Antibody Fv variants against bacterial ribosome recycling factor

The site on bacterial ribosome recycling factor is a helical surface crowded with charged and polar side chains, with acids and bases close together and little hydrophobic area. An antibody must replace the water around these groups with suitable partners, and a charge that complements one residue may repel its neighbour.

Target sequence: MTEERRHQLVKQVSEKVEEARIAMRNIRQDALKDAKRMKDNKELSEDDLKRVEKEIDGLMSKMQAQIDEAFKAKEKDVLTV

Starting Fv: VH: QVQLVQSGAEVKKPGASVKVSCKASGYTFTKYEMNWVRQAPGQGLEWMGLIYAKIGRTNYAQKLQGRVTMTTDTSTSTAYMELRSLRSDDTAVYYCARLEARGPGNYWGQGTLVTVSS VL: DIQMTQSPSSLSASVGDRVTITCKASQNINDYLGWYQQKPGKAPKRLIYSAYNLQSGVPSRFSGSGSGTEFTLTISNLQPEDFATYYCQQLFFPPLTFGQGTKLEIK

All structures and changes in binding described here come from computation, not from measurement. Numbering runs sequentially along each chain rather than following an antibody scheme. Binder residues are labelled heavy or light, and the starting Fv serves as the current lead until a variant replaces it.

Variant 1. Light N30D is predicted to weaken binding. Light N30 only grazes target S61, Q64, A65 and D68, and the variant gives no reliable model of the complex. An added acid beside light D31 and near target D68 may bring repulsion without a compensating partner.

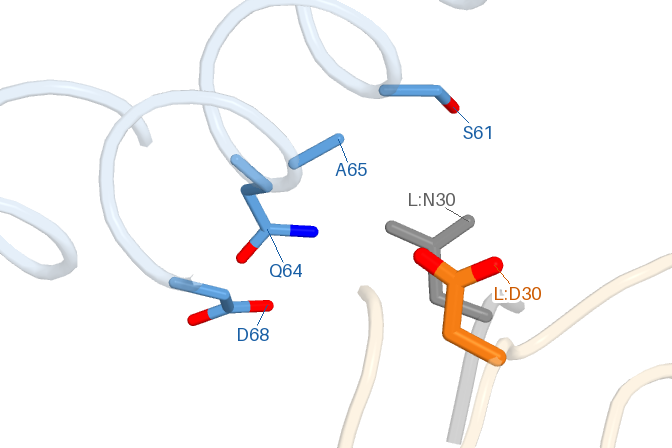
Light N30D, with the old side chain in gray, the new one in orange, and target S61, Q64, A65 and D68 in blue. Here and below, any dashes link polar atoms that lie close in one sampled model; only those that persist from model to model count as bonds in the text.

Variant 2. Heavy R57N + light N30I underperforms the current lead in silico. Heavy R57 lies against target N26 and Q29, hydrogen bonds to both, and forms a salt bridge with target D30. Asparagine lacks that reach and charge, while isoleucine makes light position 30 nonpolar. The variant's placement is uncertain, and either substitution could be responsible.

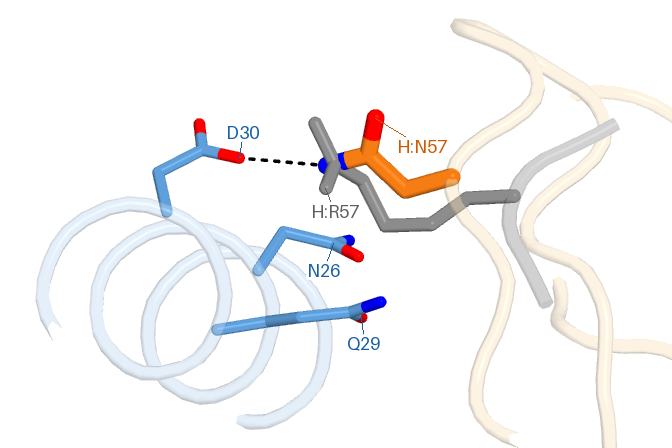
Heavy R57N beside target N26, Q29 and D30.

Variant 3. Heavy T58I leaves predicted binding about the same and is not kept. The hydrogen bond from this residue's backbone to target Q29 fades to a glancing contact, and heavy R57 loses its salt bridge with target D30. Heavy E33, I55 and E100 gain packing against target R25, N26 and E18, respectively, which may offset those losses.

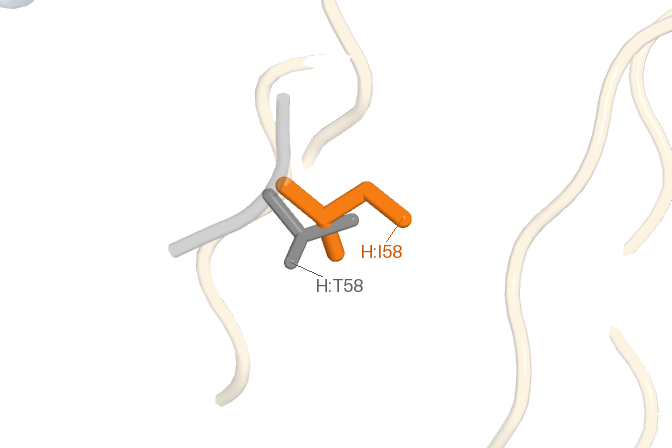
Heavy T58I, with no target residue near enough to be drawn.

Variant 4. Heavy E33Y + heavy E100H + light Q27Y is expected to be a much weaker binder. In the current lead, heavy E33 rests on target I22 and pairs with target R25, whereas heavy E100 and light Q27 merely brush target E18 and D57. Losing the salt bridge is a plausible cause, but the substitutions are not separated and no dependable structure emerges.

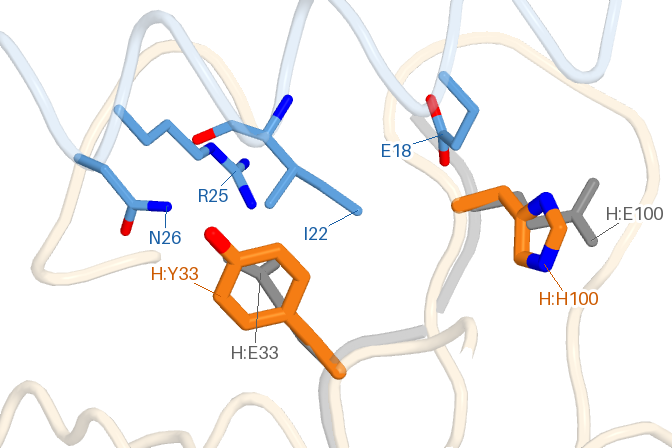
Heavy E33Y + heavy E100H, overlaid on the earlier design's pose, with target E18, I22, R25 and N26.

Variant 5. Heavy R57F + light Y32F + light F93W is predicted to diminish binding. The phenylalanines remove the charged group of heavy R57 and the hydroxyl of light Y32, a residue that hydrogen bonds to target Q64 and D68. Tryptophan adds bulk where light F93 fits against target R28, D57 and M60. Lost polar contacts or crowding could be at fault, though the complex is too uncertain to tell.

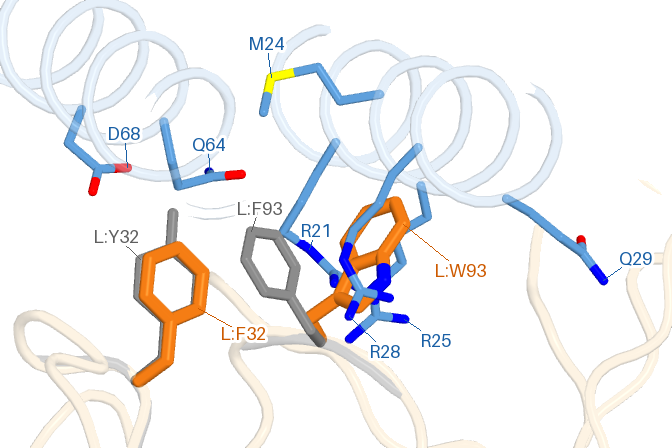
Light F93W + light Y32F, overlaid on the earlier design's pose, near target R21, R25, R28, Q64 and D68.

Variant 6. Light F92L is predicted to boost binding and becomes the current lead. The phenylalanine lies against target S61 and Q64; leucine keeps the latter contact and gains a hydrogen bond from its backbone to target R25. Light N28 loses its hydrogen bond to target S61, but light N30 now bonds to that serine's backbone and light F93 packs against it. The smaller side chain may let the neighbouring loops settle more snugly.

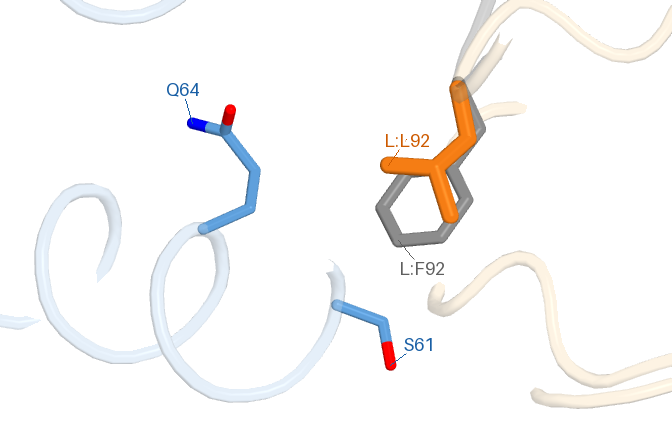
Light F92L beside target S61 and Q64.

Variant 7. Heavy Y52F + heavy R57A is expected to be a weaker binder than the current lead. Either ring at heavy position 52 covers target I22. Alanine, however, hardly reaches target N26 and gives up the arginine's polar links to target N26, Q29 and D30, making it the likelier cause.

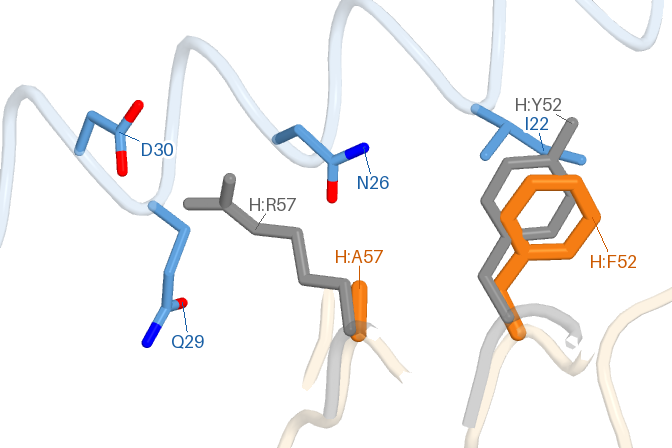
Heavy R57A + heavy Y52F with target I22, N26, Q29 and D30.

Variant 8. Heavy E100S + heavy A101P outperforms the current lead in silico, and both substitutions are carried forward. Heavy E100 has no persistent contact, while the serine lightly touches target E18. Packing at heavy position 101 shifts from target R21 to R25, and heavy R102 no longer sits near the like charge of target K72. Removing an acid near target E18 and stiffening the loop with proline could each help.

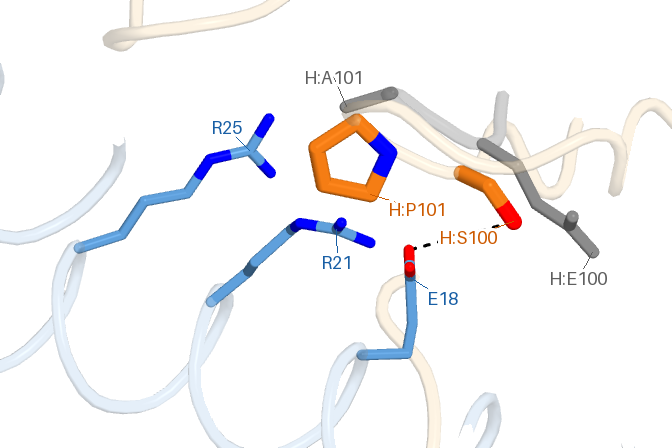
Heavy A101P + heavy E100S with target E18, R21 and R25.

Variant 9. Heavy L50F + light F93L is predicted to weaken binding sharply. Heavy F50 packs against target R25, which the leucine only skims, but light L93 retains just target R28 and D57, letting go of M60 and S61. Heavy R57 and light Q27 lose hydrogen bonds, and heavy R102 again approaches target K72. Despite new contacts from heavy Y52 and N59, reduced aromatic coverage or displacement by the new ring may spoil the fit.

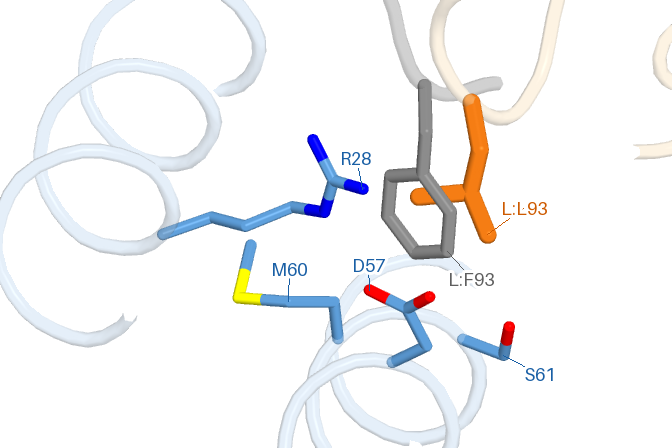
Light F93L with target R28, D57, M60 and S61.

Variant 10. With heavy N59Y, predicted binding is essentially unchanged, so the current lead stands. The asparagine scarcely meets target Q29, whereas tyrosine packs there and hydrogen bonds to target N26 and the backbone of target R25. Heavy R57 loses its bond to target Q29, so the neighbours may be competing for the same polar patch.

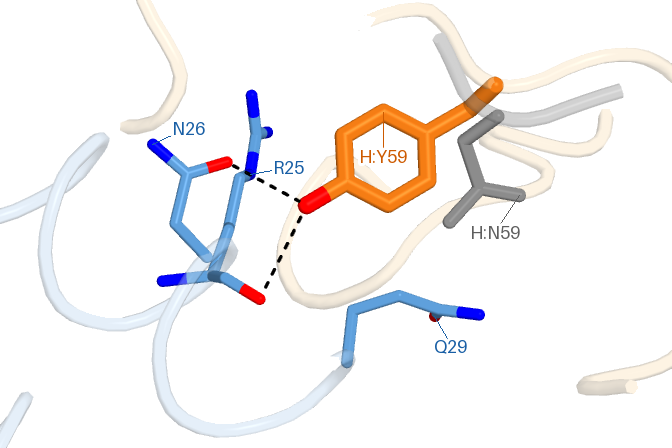
Heavy N59Y beside target R25, N26 and Q29.

Variant 11. Light Y32W underperforms in silico. The tyrosine in the current lead hydrogen bonds to target R21, Q64 and D68, while tryptophan offers only packing against R21 and Q64. Light N30 also loses its bond to the target S61 backbone, and heavy R102 nears target K72. This charged patch appears to value a well-placed polar partner above a larger ring.

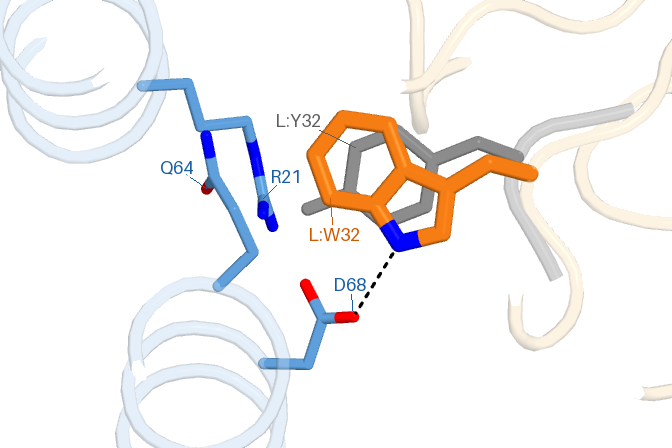
Light Y32W with target R21, Q64 and D68.

Variant 12. Heavy K31N + heavy R57Y is predicted to diminish binding. Heavy position 31 makes only marginal contact before and after. Heavy Y57 lies against target N26 and Q29 without the arginine's hydrogen bonds or salt bridge. Heavy T58 also loses its backbone bond to target Q29, and light F93 its packing on target S61. Ring contact seems a poor replacement for the polar network, although the substitution is not isolated.

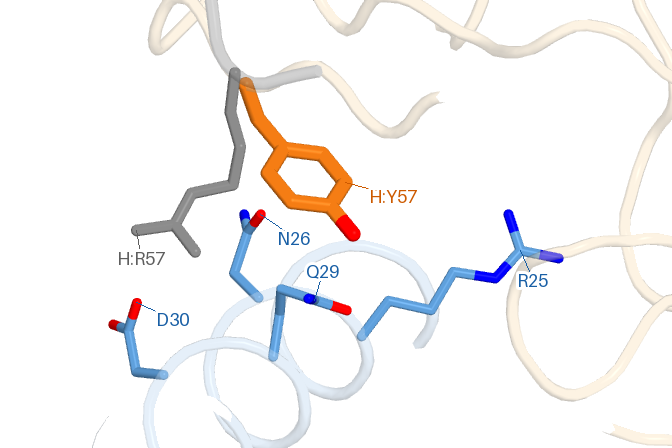
Heavy R57Y with target R25, N26, Q29 and D30.

Variant 13. Heavy Y52R + light Y32I is expected to be a weaker binder. Heavy R52 keeps contact with target I22 and extends to N26, where heavy R57 loses packing and a hydrogen bond. Light I32 sheds the tyrosine's hydrogen bonds and only grazes target R21 and D68, while light F93 leaves target S61. Either chain could account for the decline.

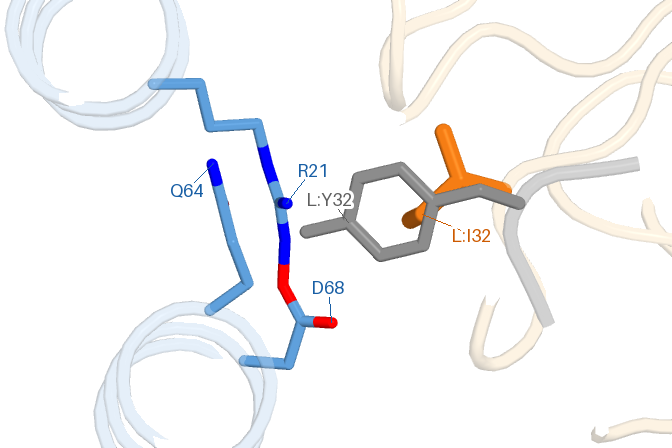
Light Y32I with target R21, Q64 and D68.

Variant 14. Heavy R57Q + heavy P101K + light D31A underperforms by a wide margin in silico. Alanine removes a like charge near target D68, but glutamine cannot form the salt bridge to target D30, and lysine puts a positive charge where proline meets target R25. These costs may dominate, though no trustworthy model of the complex is available to show it.

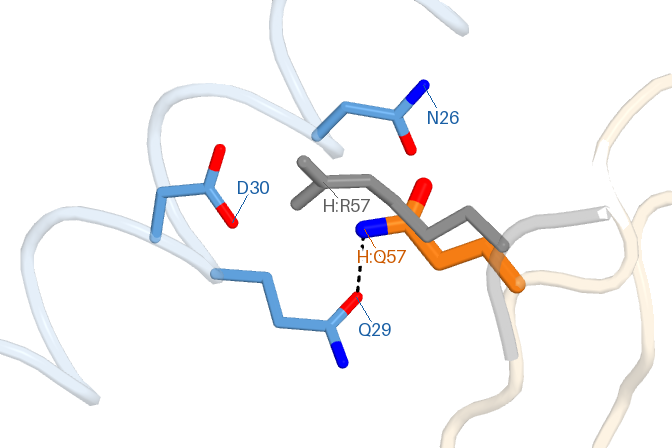
Heavy R57Q beside target N26, Q29 and D30.

Variant 15. Heavy R102G + heavy P104Y + light Y32D is predicted to strengthen binding and becomes the current lead. Glycine gives up the packing of heavy R102 and its salt bridge to target D68, but also removes a positive charge beside target R21. Light D32 trades the tyrosine's contacts for a salt bridge to that same R21, despite lying near target D68. Heavy Y104 reaches target K11 and S14, where proline has no lasting contact. Elsewhere, light Y52 gains a hydrogen bond to target K72, and heavy R57 loses its bond to the target N26 backbone. Better charge matching and wider coverage may both contribute.

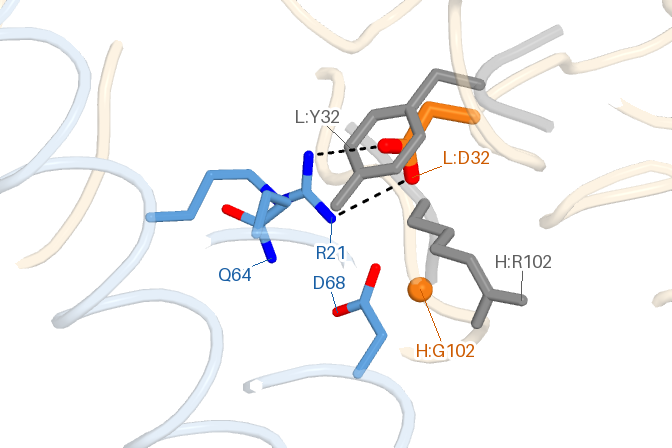
Light Y32D + heavy R102G with target R21, Q64 and D68.

The best design overall is variant 15, which carries heavy E100S + A101P + R102G + P104Y and light Y32D + F92L. It is expected to be a much stronger binder than the starting Fv, with moderate confidence in its modelled interface.

Final Fv: VH: QVQLVQSGAEVKKPGASVKVSCKASGYTFTKYEMNWVRQAPGQGLEWMGLIYAKIGRTNYAQKLQGRVTMTTDTSTSTAYMELRSLRSDDTAVYYCARLSPGGYGNYWGQGTLVTVSS VL: DIQMTQSPSSLSASVGDRVTITCKASQNINDDLGWYQQKPGKAPKRLIYSAYNLQSGVPSRFSGSGSGTEFTLTISNLQPEDFATYYCQQLLFPPLTFGQGTKLEIK

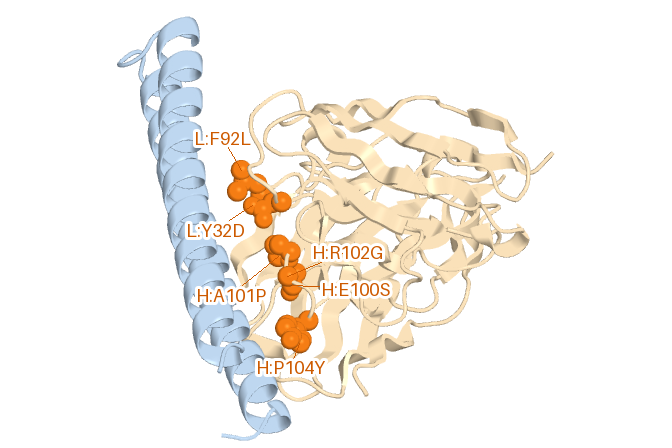
The final complex, with the target in pale blue, the binder in pale orange, and side chains that differ from the start as orange spheres.

The predictions favor a binder that accommodates the target's arginines with acids, backbone hydrogen bonds and nonpolar packing. Target R25 pairs with heavy E33, bonds to the backbones of light L91 and L92, and rests against light P94 and L96. Target R21 meets light D32 and, in the final model, heavy P101. Leucine at light position 92 is the only substitution predicted to help on its own. Aspartate at light position 32, and serine, proline, glycine and tyrosine at heavy positions 100, 101, 102 and 104, are supported only in their combinations.

Around this centre, the favored design places aromatic rings on the helices: light F93 across target R28, D57, M60 and S61, heavy Y52 on target I22, and heavy Y104 on target K11 and S14. It also keeps the long, charged heavy R57 at target N26, Q29 and D30. Every variant replacing that arginine fares worse in silico, though always alongside other substitutions. The predictions disfavor trading polar contacts for packing alone at light position 32 and, less directly, removing the acid at heavy position 33 or shrinking light F93. Extra contacts that come at a neighbour's expense, as with heavy N59Y, bring no clear predicted gain.